The target was the Phage-Barnase-EndoU-ColicinE5/D-RelE like nuclease 2 domain-containing protein from Chloroflexota.

Target sequence, possibly a single domain: MEDNDEERSVTFFSCPYLGGLVELNDERERHIREKHSAMLPDLYRYIATTLAEPEHIQRSQTHDNTRLFTRWDESRAKYVIVVVVSDVDPRDWIVTAYIADKPAKGATEWIRN

Starting minibinder: MKELELKGLDKDFLKKLVKLVRKDLLKGKKKSQTIKYDDTDFEISIEYYDNPNDGYTPVLVFIDATNIKTGEKFTIVFVAKLKKKQ

Predicted structure:
Amino acid sequence: MEDNDEERSVTFFSCPYLGGLVELNDERERHIREKHSAMLPDLYRYIATTLAEPEHIQRSQTHDNTRLFTRWDESRAKYVIVVVVSDVDPRDWIVTAYIADKPAKGATEWIRN
Amino acid sequence: MKELELKGLDKDFLKKLVKLVRKDLLKGKKKSQTIKYDDTDFEISIEYYDNPNDGYTPVLVFIDATNIKTGEKFTIVFVAKLKKKQ
Repeated sequence: MEDNDEERSVTFFSCPYLGGLVELNDERERHIREKHSAMLPDLYRYIATTLAEPEHIQRSQTHDNTRLFTRWDESRAKYVIVVVVSDVDPRDWIVTAYIADKPAKGATEWIRN
Repeated sequence: MKELELKGLDKDFLKKLVKLVRKDLLKGKKKSQTIKYDDTDFEISIEYYDNPNDGYTPVLVFIDATNIKTGEKFTIVFVAKLKKKQ
């Protein structure tokens, strides 16, 4: 957000499903802002609400240890998808996030009732 | 710089941060407080954003933390819900 934060700050998002925090580093955030500008300016809100109150959580069938958190966004009538990789020990981190017309593809792990 | 040692954040620290937010009930724009965690002092700044006019009820909360000794910074973002949604 501010250009003067040269410390390459790290942002964490609470994720009740994973029981902890999910990391978004500056490089991944920059990637999302550049490749998925439809998430702007509300990027953090989309990520935070999707990880806090997902509607569907799937496992990627092409990338190991990867989950796709999906939530429907009423204002845009589109799905918000946040892709999270689980590393060794307790590190969970965001690979990318985007808005799409279709739900993510993957094996269902959890669905909100 | 040790870029990855935020792994030391555990559920007890998170609970402490959440209690600070809940105690204030998101009334002020910015709160600043020093807390101690595992022999380290952190300066904590809390901001919140609500957007009741666009139909979204969750409050977005930012907790900006700075390790006072090292200057390392991190931010925790989470959603707090308004009670009346019940």

All structures and effects on binding described here came from computation, not laboratory measurement.

## Round 1: positions 7 and 74

On changing the binder's lysine 7 to methionine and phenylalanine 74 to glutamine, predicted binding suffered. Lys7 had no lasting contact, whereas Phe74 rested against target Phe12. A polar amide probably suited that ring poorly, but the variant could not be placed reliably and neither substitution was tested alone. The starting design remained the reference, the best so far.

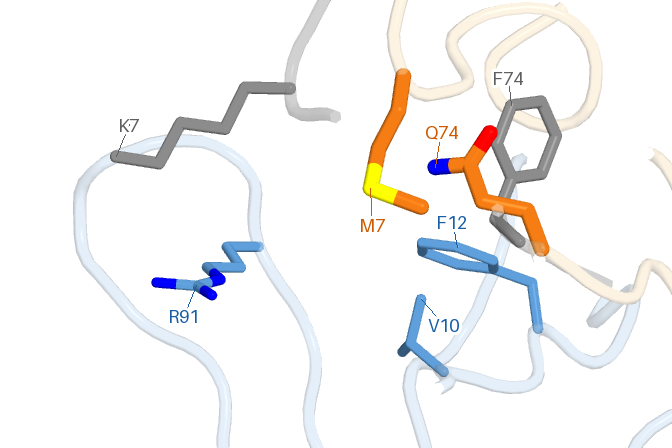
Phenylalanine 74 to glutamine and lysine 7 to methionine, with old side chains gray, new ones orange, and target Val10, Phe12 and Arg91 blue. Throughout, dashed lines are the polar contacts of just the one model drawn; only those that persist from model to model count as bonds in the text.

## Round 2: positions 73 and 76

In this model, lysine 73 to arginine with isoleucine 76 to asparagine appeared to leave the binder far worse at binding. Lys73 had only grazed target Asp5 and Ser9, while Ile76 sat against target Leu21. Losing that hydrophobic pairing seemed the likelier cause, though the variant's position was uncertain. Both were discarded.

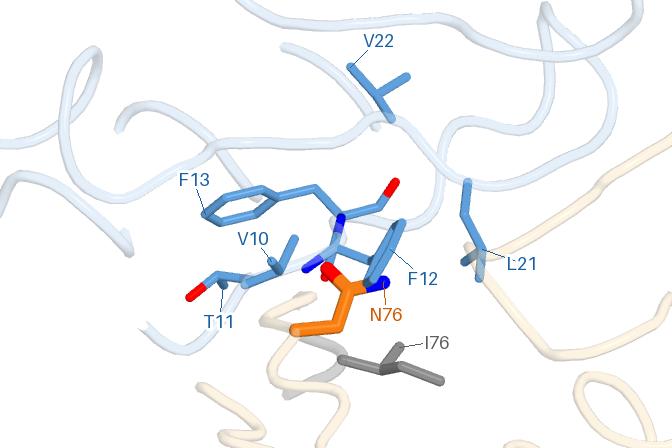
Isoleucine 76 to asparagine, overlaid on the reference pose, near target Phe12 and Leu21.

## Round 3: positions 58 and 77

When proline 58 to glutamate and valine 77 to alanine were introduced, the predicted complex was weaker. Pro58 had made a backbone hydrogen bond to target Arg45, and Val77 had paired its backbone with target Phe12 and Ser14 while touching Phe13. Alanine can keep backbone bonds but fills less space, which may have mattered. No dependable pose emerged, and the reference stood.

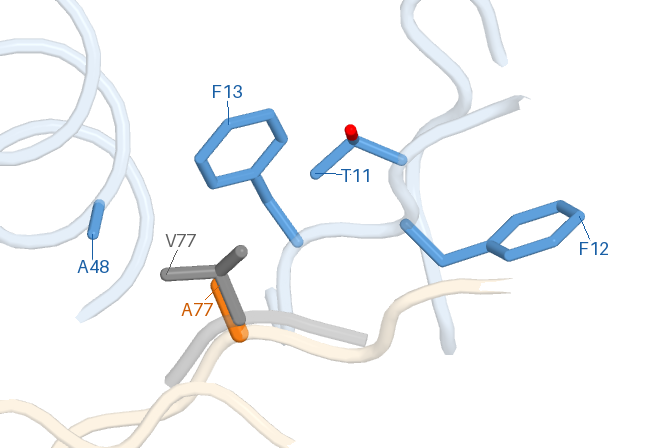
Valine 77 to alanine, with target Thr11, Phe12, Phe13 and Ala48.

## Round 4: positions 60 and 74

With leucine 60 to tyrosine and phenylalanine 74 to isoleucine, modelled binding declined. Leu60 had leaned on target Tyr44 and Arg45, and Phe74 on target Phe12. Tyrosine may have been too bulky, or branched isoleucine a poor match for the ring, but the new contacts were unresolved. Neither was kept.

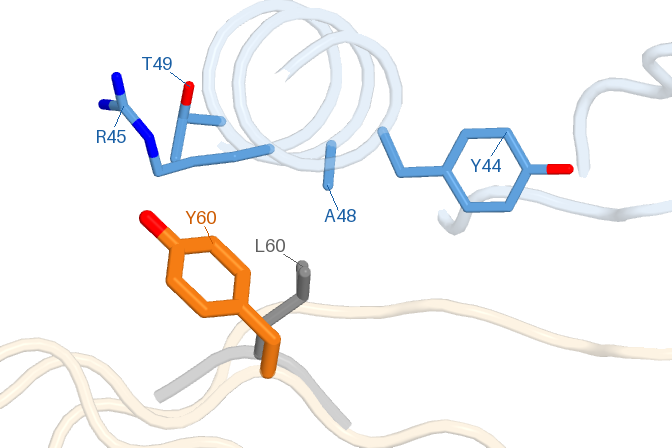
Leucine 60 to tyrosine, with target Tyr44, Arg45, Ala48 and Thr49.

## Round 5: positions 74 and 78

Phenylalanine 74 to lysine with phenylalanine 78 to methionine appeared to make a poorer binder in the model. Phe78 had merely brushed target Ser14, so a charge beside target Phe12 was the more obvious suspect. Without a trustworthy pose this stayed an inference, and the pair was dropped.

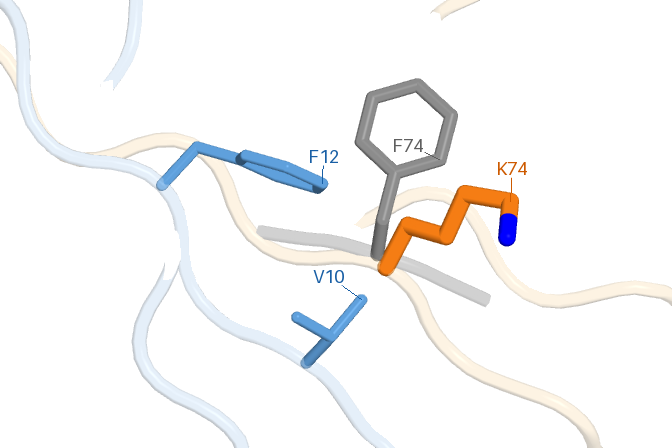
Phenylalanine 74 to lysine, beside target Val10 and Phe12.

## Round 6: positions 74 and 75

When phenylalanine 74 to lysine came with threonine 75 to tryptophan, the computed complex was again weaker than the reference, which was retained. Thr75 had formed backbone hydrogen bonds with target Val10 and Phe12 and touched Thr11. Either charge or bulk could have disturbed this strand pairing, though the variant had no clear placement.

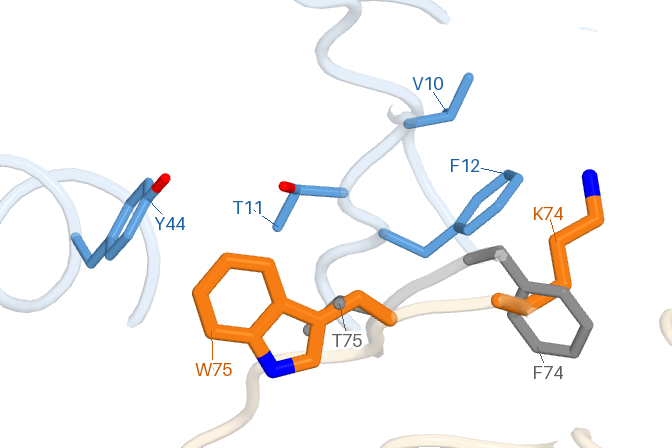
Threonine 75 to tryptophan and phenylalanine 74 to lysine, with target Val10, Thr11, Phe12 and Tyr44.

## Round 7: positions 56 and 76

For tyrosine 56 to aspartate plus isoleucine 76 to leucine, predicted binding suffered. Tyr56 had no consistent partner, and leucine preserved the greasy character that Ile76 had offered target Leu21. Side-chain shape may have counted, but with the new pose unsettled, the contacts did not explain the loss. Both were set aside.

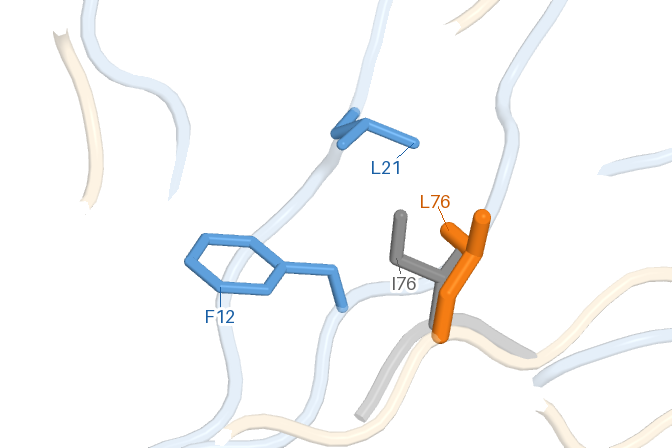
Isoleucine 76 to leucine, with target Phe12 and Leu21.

## Round 8: positions 11 and 35

In this model, lysine 11 to tyrosine with isoleucine 35 to glutamate appeared to leave the binder better at binding. Lys11, in the first helix, had hardly reached target Gly19. Tyr11 lay against target Phe12 and Pro90 and hydrogen bonded to Glu23, while the binder shifted and its Pro58 lost the bond to target Arg45.

Position 35 made no regular contact before or after, so tyrosine's ring and hydroxyl offered a plausible explanation, though the two effects were not separated. This variant became the reference.

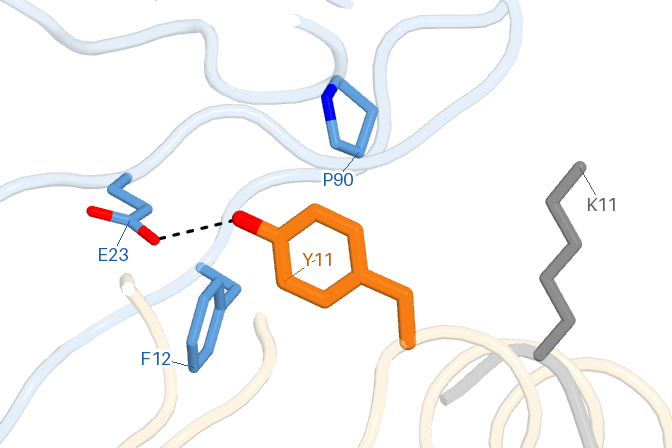
Lysine 11 to tyrosine, with the old binder overlaid on the new pose, near target Phe12, Glu23 and Pro90.

## Round 9: positions 49 and 80

When tyrosine 49 to glutamate and alanine 80 to valine were introduced, the predicted complex was tighter. Neither position had engaged the target steadily. Val80 still did not, but Glu49, in a loop, formed a salt bridge with the target's positively charged Arg45.

The pose moved again: binder Pro58 recovered its bond to that arginine, Leu60 met target Ala48, and Phe74 settled against target Phe12. The gain could have reflected the charge pair, the repositioning or both. Both substitutions entered the reference.

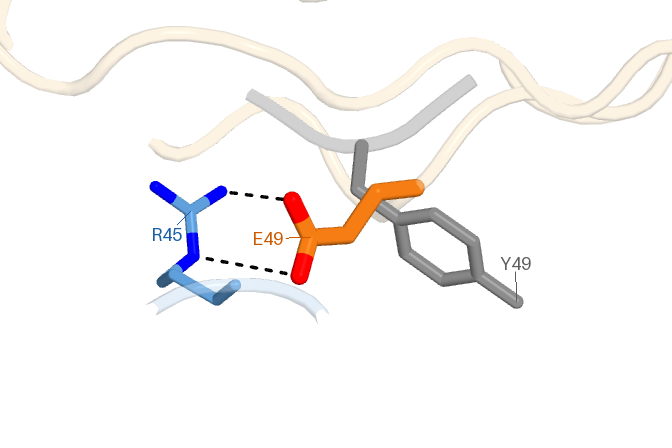
Tyrosine 49 to glutamate, with target Arg45.

## Round 10: positions 11 and 78

On changing tyrosine 11 to phenylalanine and phenylalanine 78 to tyrosine, computed binding fell. In the current reference, Tyr11 hydrogen bonded to target Ser14 and covered Gly20 and Leu21. Phe11 held none of these contacts, suggesting that the hydroxyl had anchored the ring. Tyr78 touched target Ser14 as Phe78 had, while binder Ile76 lost target Phe12. The reference stood.

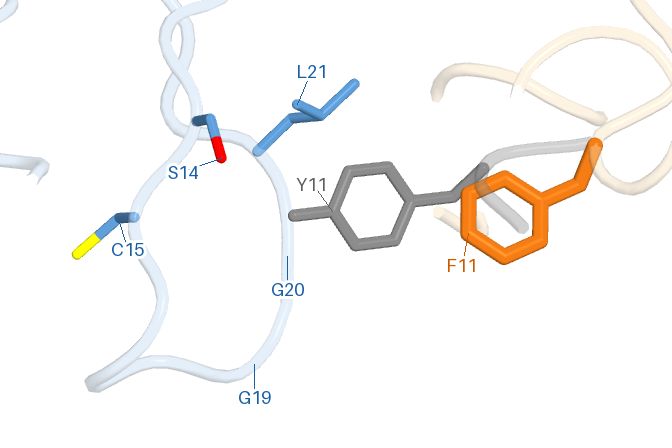
Tyrosine 11 to phenylalanine, near target Ser14, Gly20 and Leu21.

## Round 11: positions 77 and 79

Valine 77 to phenylalanine with valine 79 to glutamine appeared to leave the modelled binder much worse at binding. Val77 had fitted against target Phe13, and Val79 against Ala48, Thr49 and Ala52 on a target helix. A large ring and a polar amide probably fitted these snug sites badly, although no credible pose showed how. Neither was carried forward.

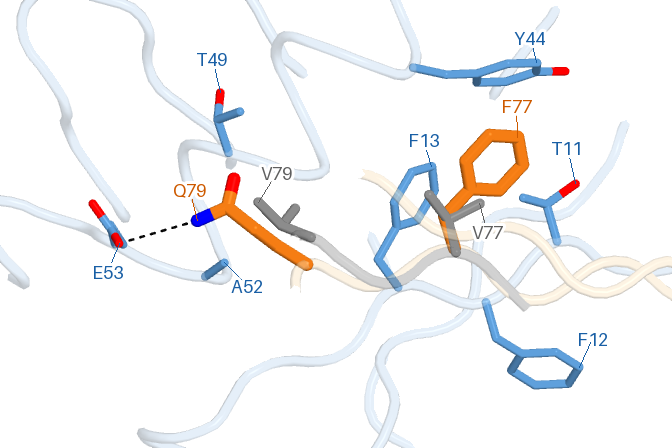
Valine 77 to phenylalanine and valine 79 to glutamine, near target Phe13, Thr49 and Ala52.

## Round 12: positions 60 and 81

When leucine 60 to lysine and lysine 81 to threonine were introduced, the predicted complex was far weaker. Leu60 had contacted target Arg45 and Ala48, and Lys81 had formed a salt bridge with target Glu53. The new arrangement was uncertain, but the pair likely put like charges together and removed a favorable charge pair. It was rejected.

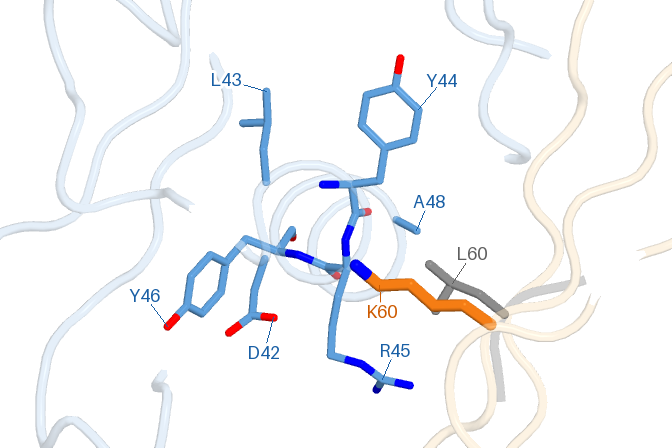
Leucine 60 to lysine, overlaid on the reference pose, near target Tyr44, Arg45 and Ala48.

## Round 13: positions 11 and 74

With tyrosine 11 to glutamate and phenylalanine 74 to tyrosine, modelled binding suffered. Glu11 let go of target Ser14, Gly20 and Leu21, and Tyr74 only skimmed target Val10 and Phe12. Binder Leu4 reached target Phe12 and binder Lys73 gained a backbone bond to target Val10, apparently too little to compensate. The reference was unchanged.

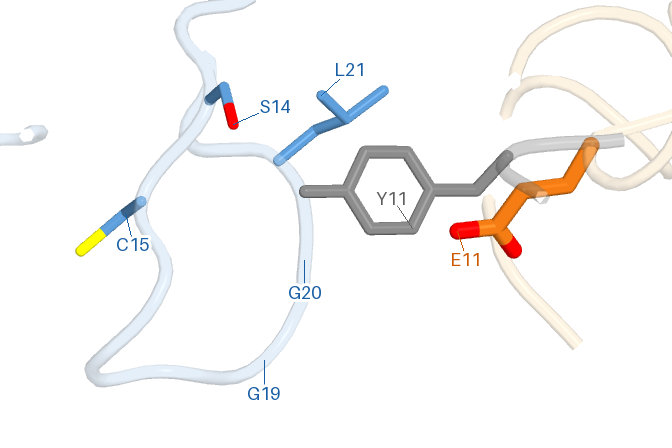
Tyrosine 11 to glutamate, near target Ser14, Gly20 and Leu21.

## Round 14: positions 11 and 75

In this model, tyrosine 11 to serine with threonine 75 to tryptophan appeared to make binding far worse. Ser11 lost the tyrosine's contacts. Trp75 kept the backbone pairing and spread across target Arg8, Thr11 and Tyr44, while binder Asp64 gained a salt bridge to that arginine.

However, binder Ile76 parted from target Phe12 and Leu21, and binder Leu60 from target Ala48. The added contacts seemingly could not replace this hydrophobic packing, and the variant was dropped.

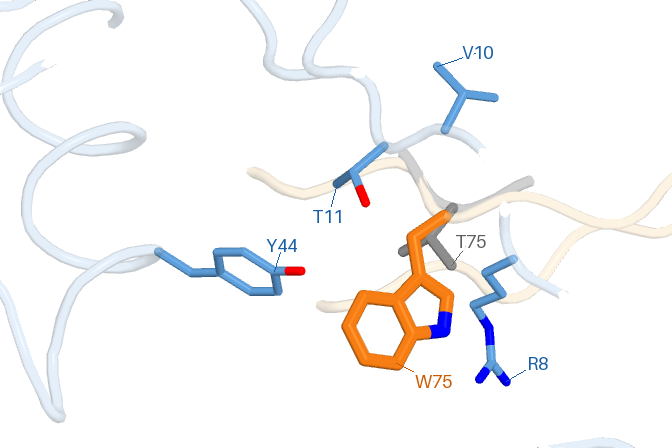
Threonine 75 to tryptophan, with target Arg8, Val10, Thr11 and Tyr44.

## Round 15: positions 68 and 74

When isoleucine 68 to lysine and phenylalanine 74 to methionine were introduced, the computed complex was tighter. Loop position 68 had no stable contact either way. Met74 kept the packing against target Phe12, and binder Thr75 lost its touch on target Thr11. Flexible, nonpolar methionine may have adapted well to the ring, but the contacts did not explain the gain or assign it to either substitution. Both joined the reference.

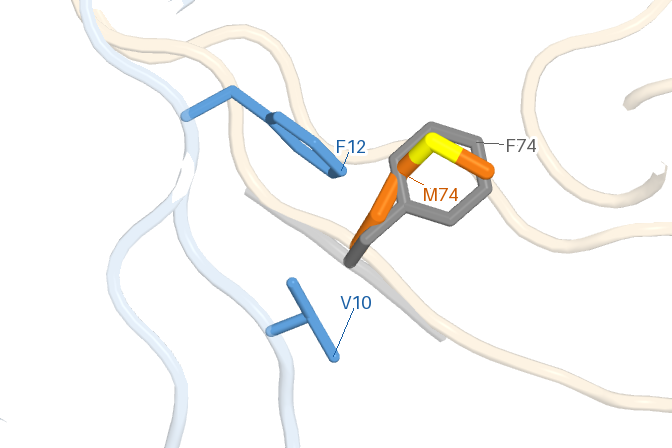
Phenylalanine 74 to methionine, beside target Val10 and Phe12.

## Round 16: positions 75 and 79

For threonine 75 to methionine plus valine 79 to methionine, predicted binding suffered badly. Met75 retained the backbone bonds and reached target Thr11 and Tyr44, while Met79 traded target Ala48 for Glu53. The binder shifted, its Tyr11 losing packing against target Ser14 and Gly19 and its Leu60 leaving target Ala48. The longer side chains probably pushed it out of place, and neither was kept.

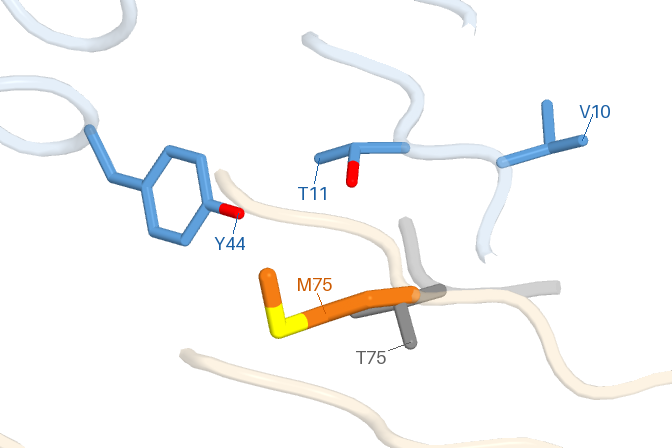
Threonine 75 to methionine, with target Val10, Thr11 and Tyr44.

## What the predictions favored

The best design came from round 15 and carried Tyr11, Glu35, Glu49, Lys68, Met74 and Val80. It had a confidently modelled interface and was predicted to bind far better than the start.

Final sequence: MKELELKGLDYDFLKKLVKLVRKDLLKGKKKSQTEKYDDTDFEISIEYEDNPNDGYTPVLVFIDATNKKTGEKMTIVFVVKLKKKQ

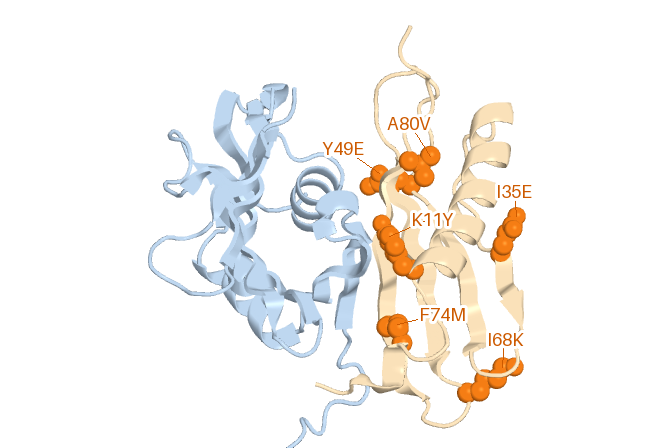
The whole final complex, with the target pale blue, the binder pale orange and side chains that differ from the start as orange spheres.

The predictions favored a binder strand whose positions 75 and 77 paired with the backbone of target Val10, Phe12 and Ser14. Compact side chains suited it: threonine at 75, isoleucine at 76 and valines at 77 and 79, with methionine or phenylalanine at 74 against target Phe12. Around that strand they favored Tyr11 bonding to target Ser14, Pro58 and Leu60 against the target helix, and Glu49 and Lys81 opposite target Arg45 and Glu53, respectively.

Since substitutions always came in pairs, the warnings for single positions are inferences. The predictions argued against polar or charged residues at binder positions 74 and 76, extra bulk at 75, 77 or 79, lysine or tyrosine at 60, and giving up the tyrosine at 11.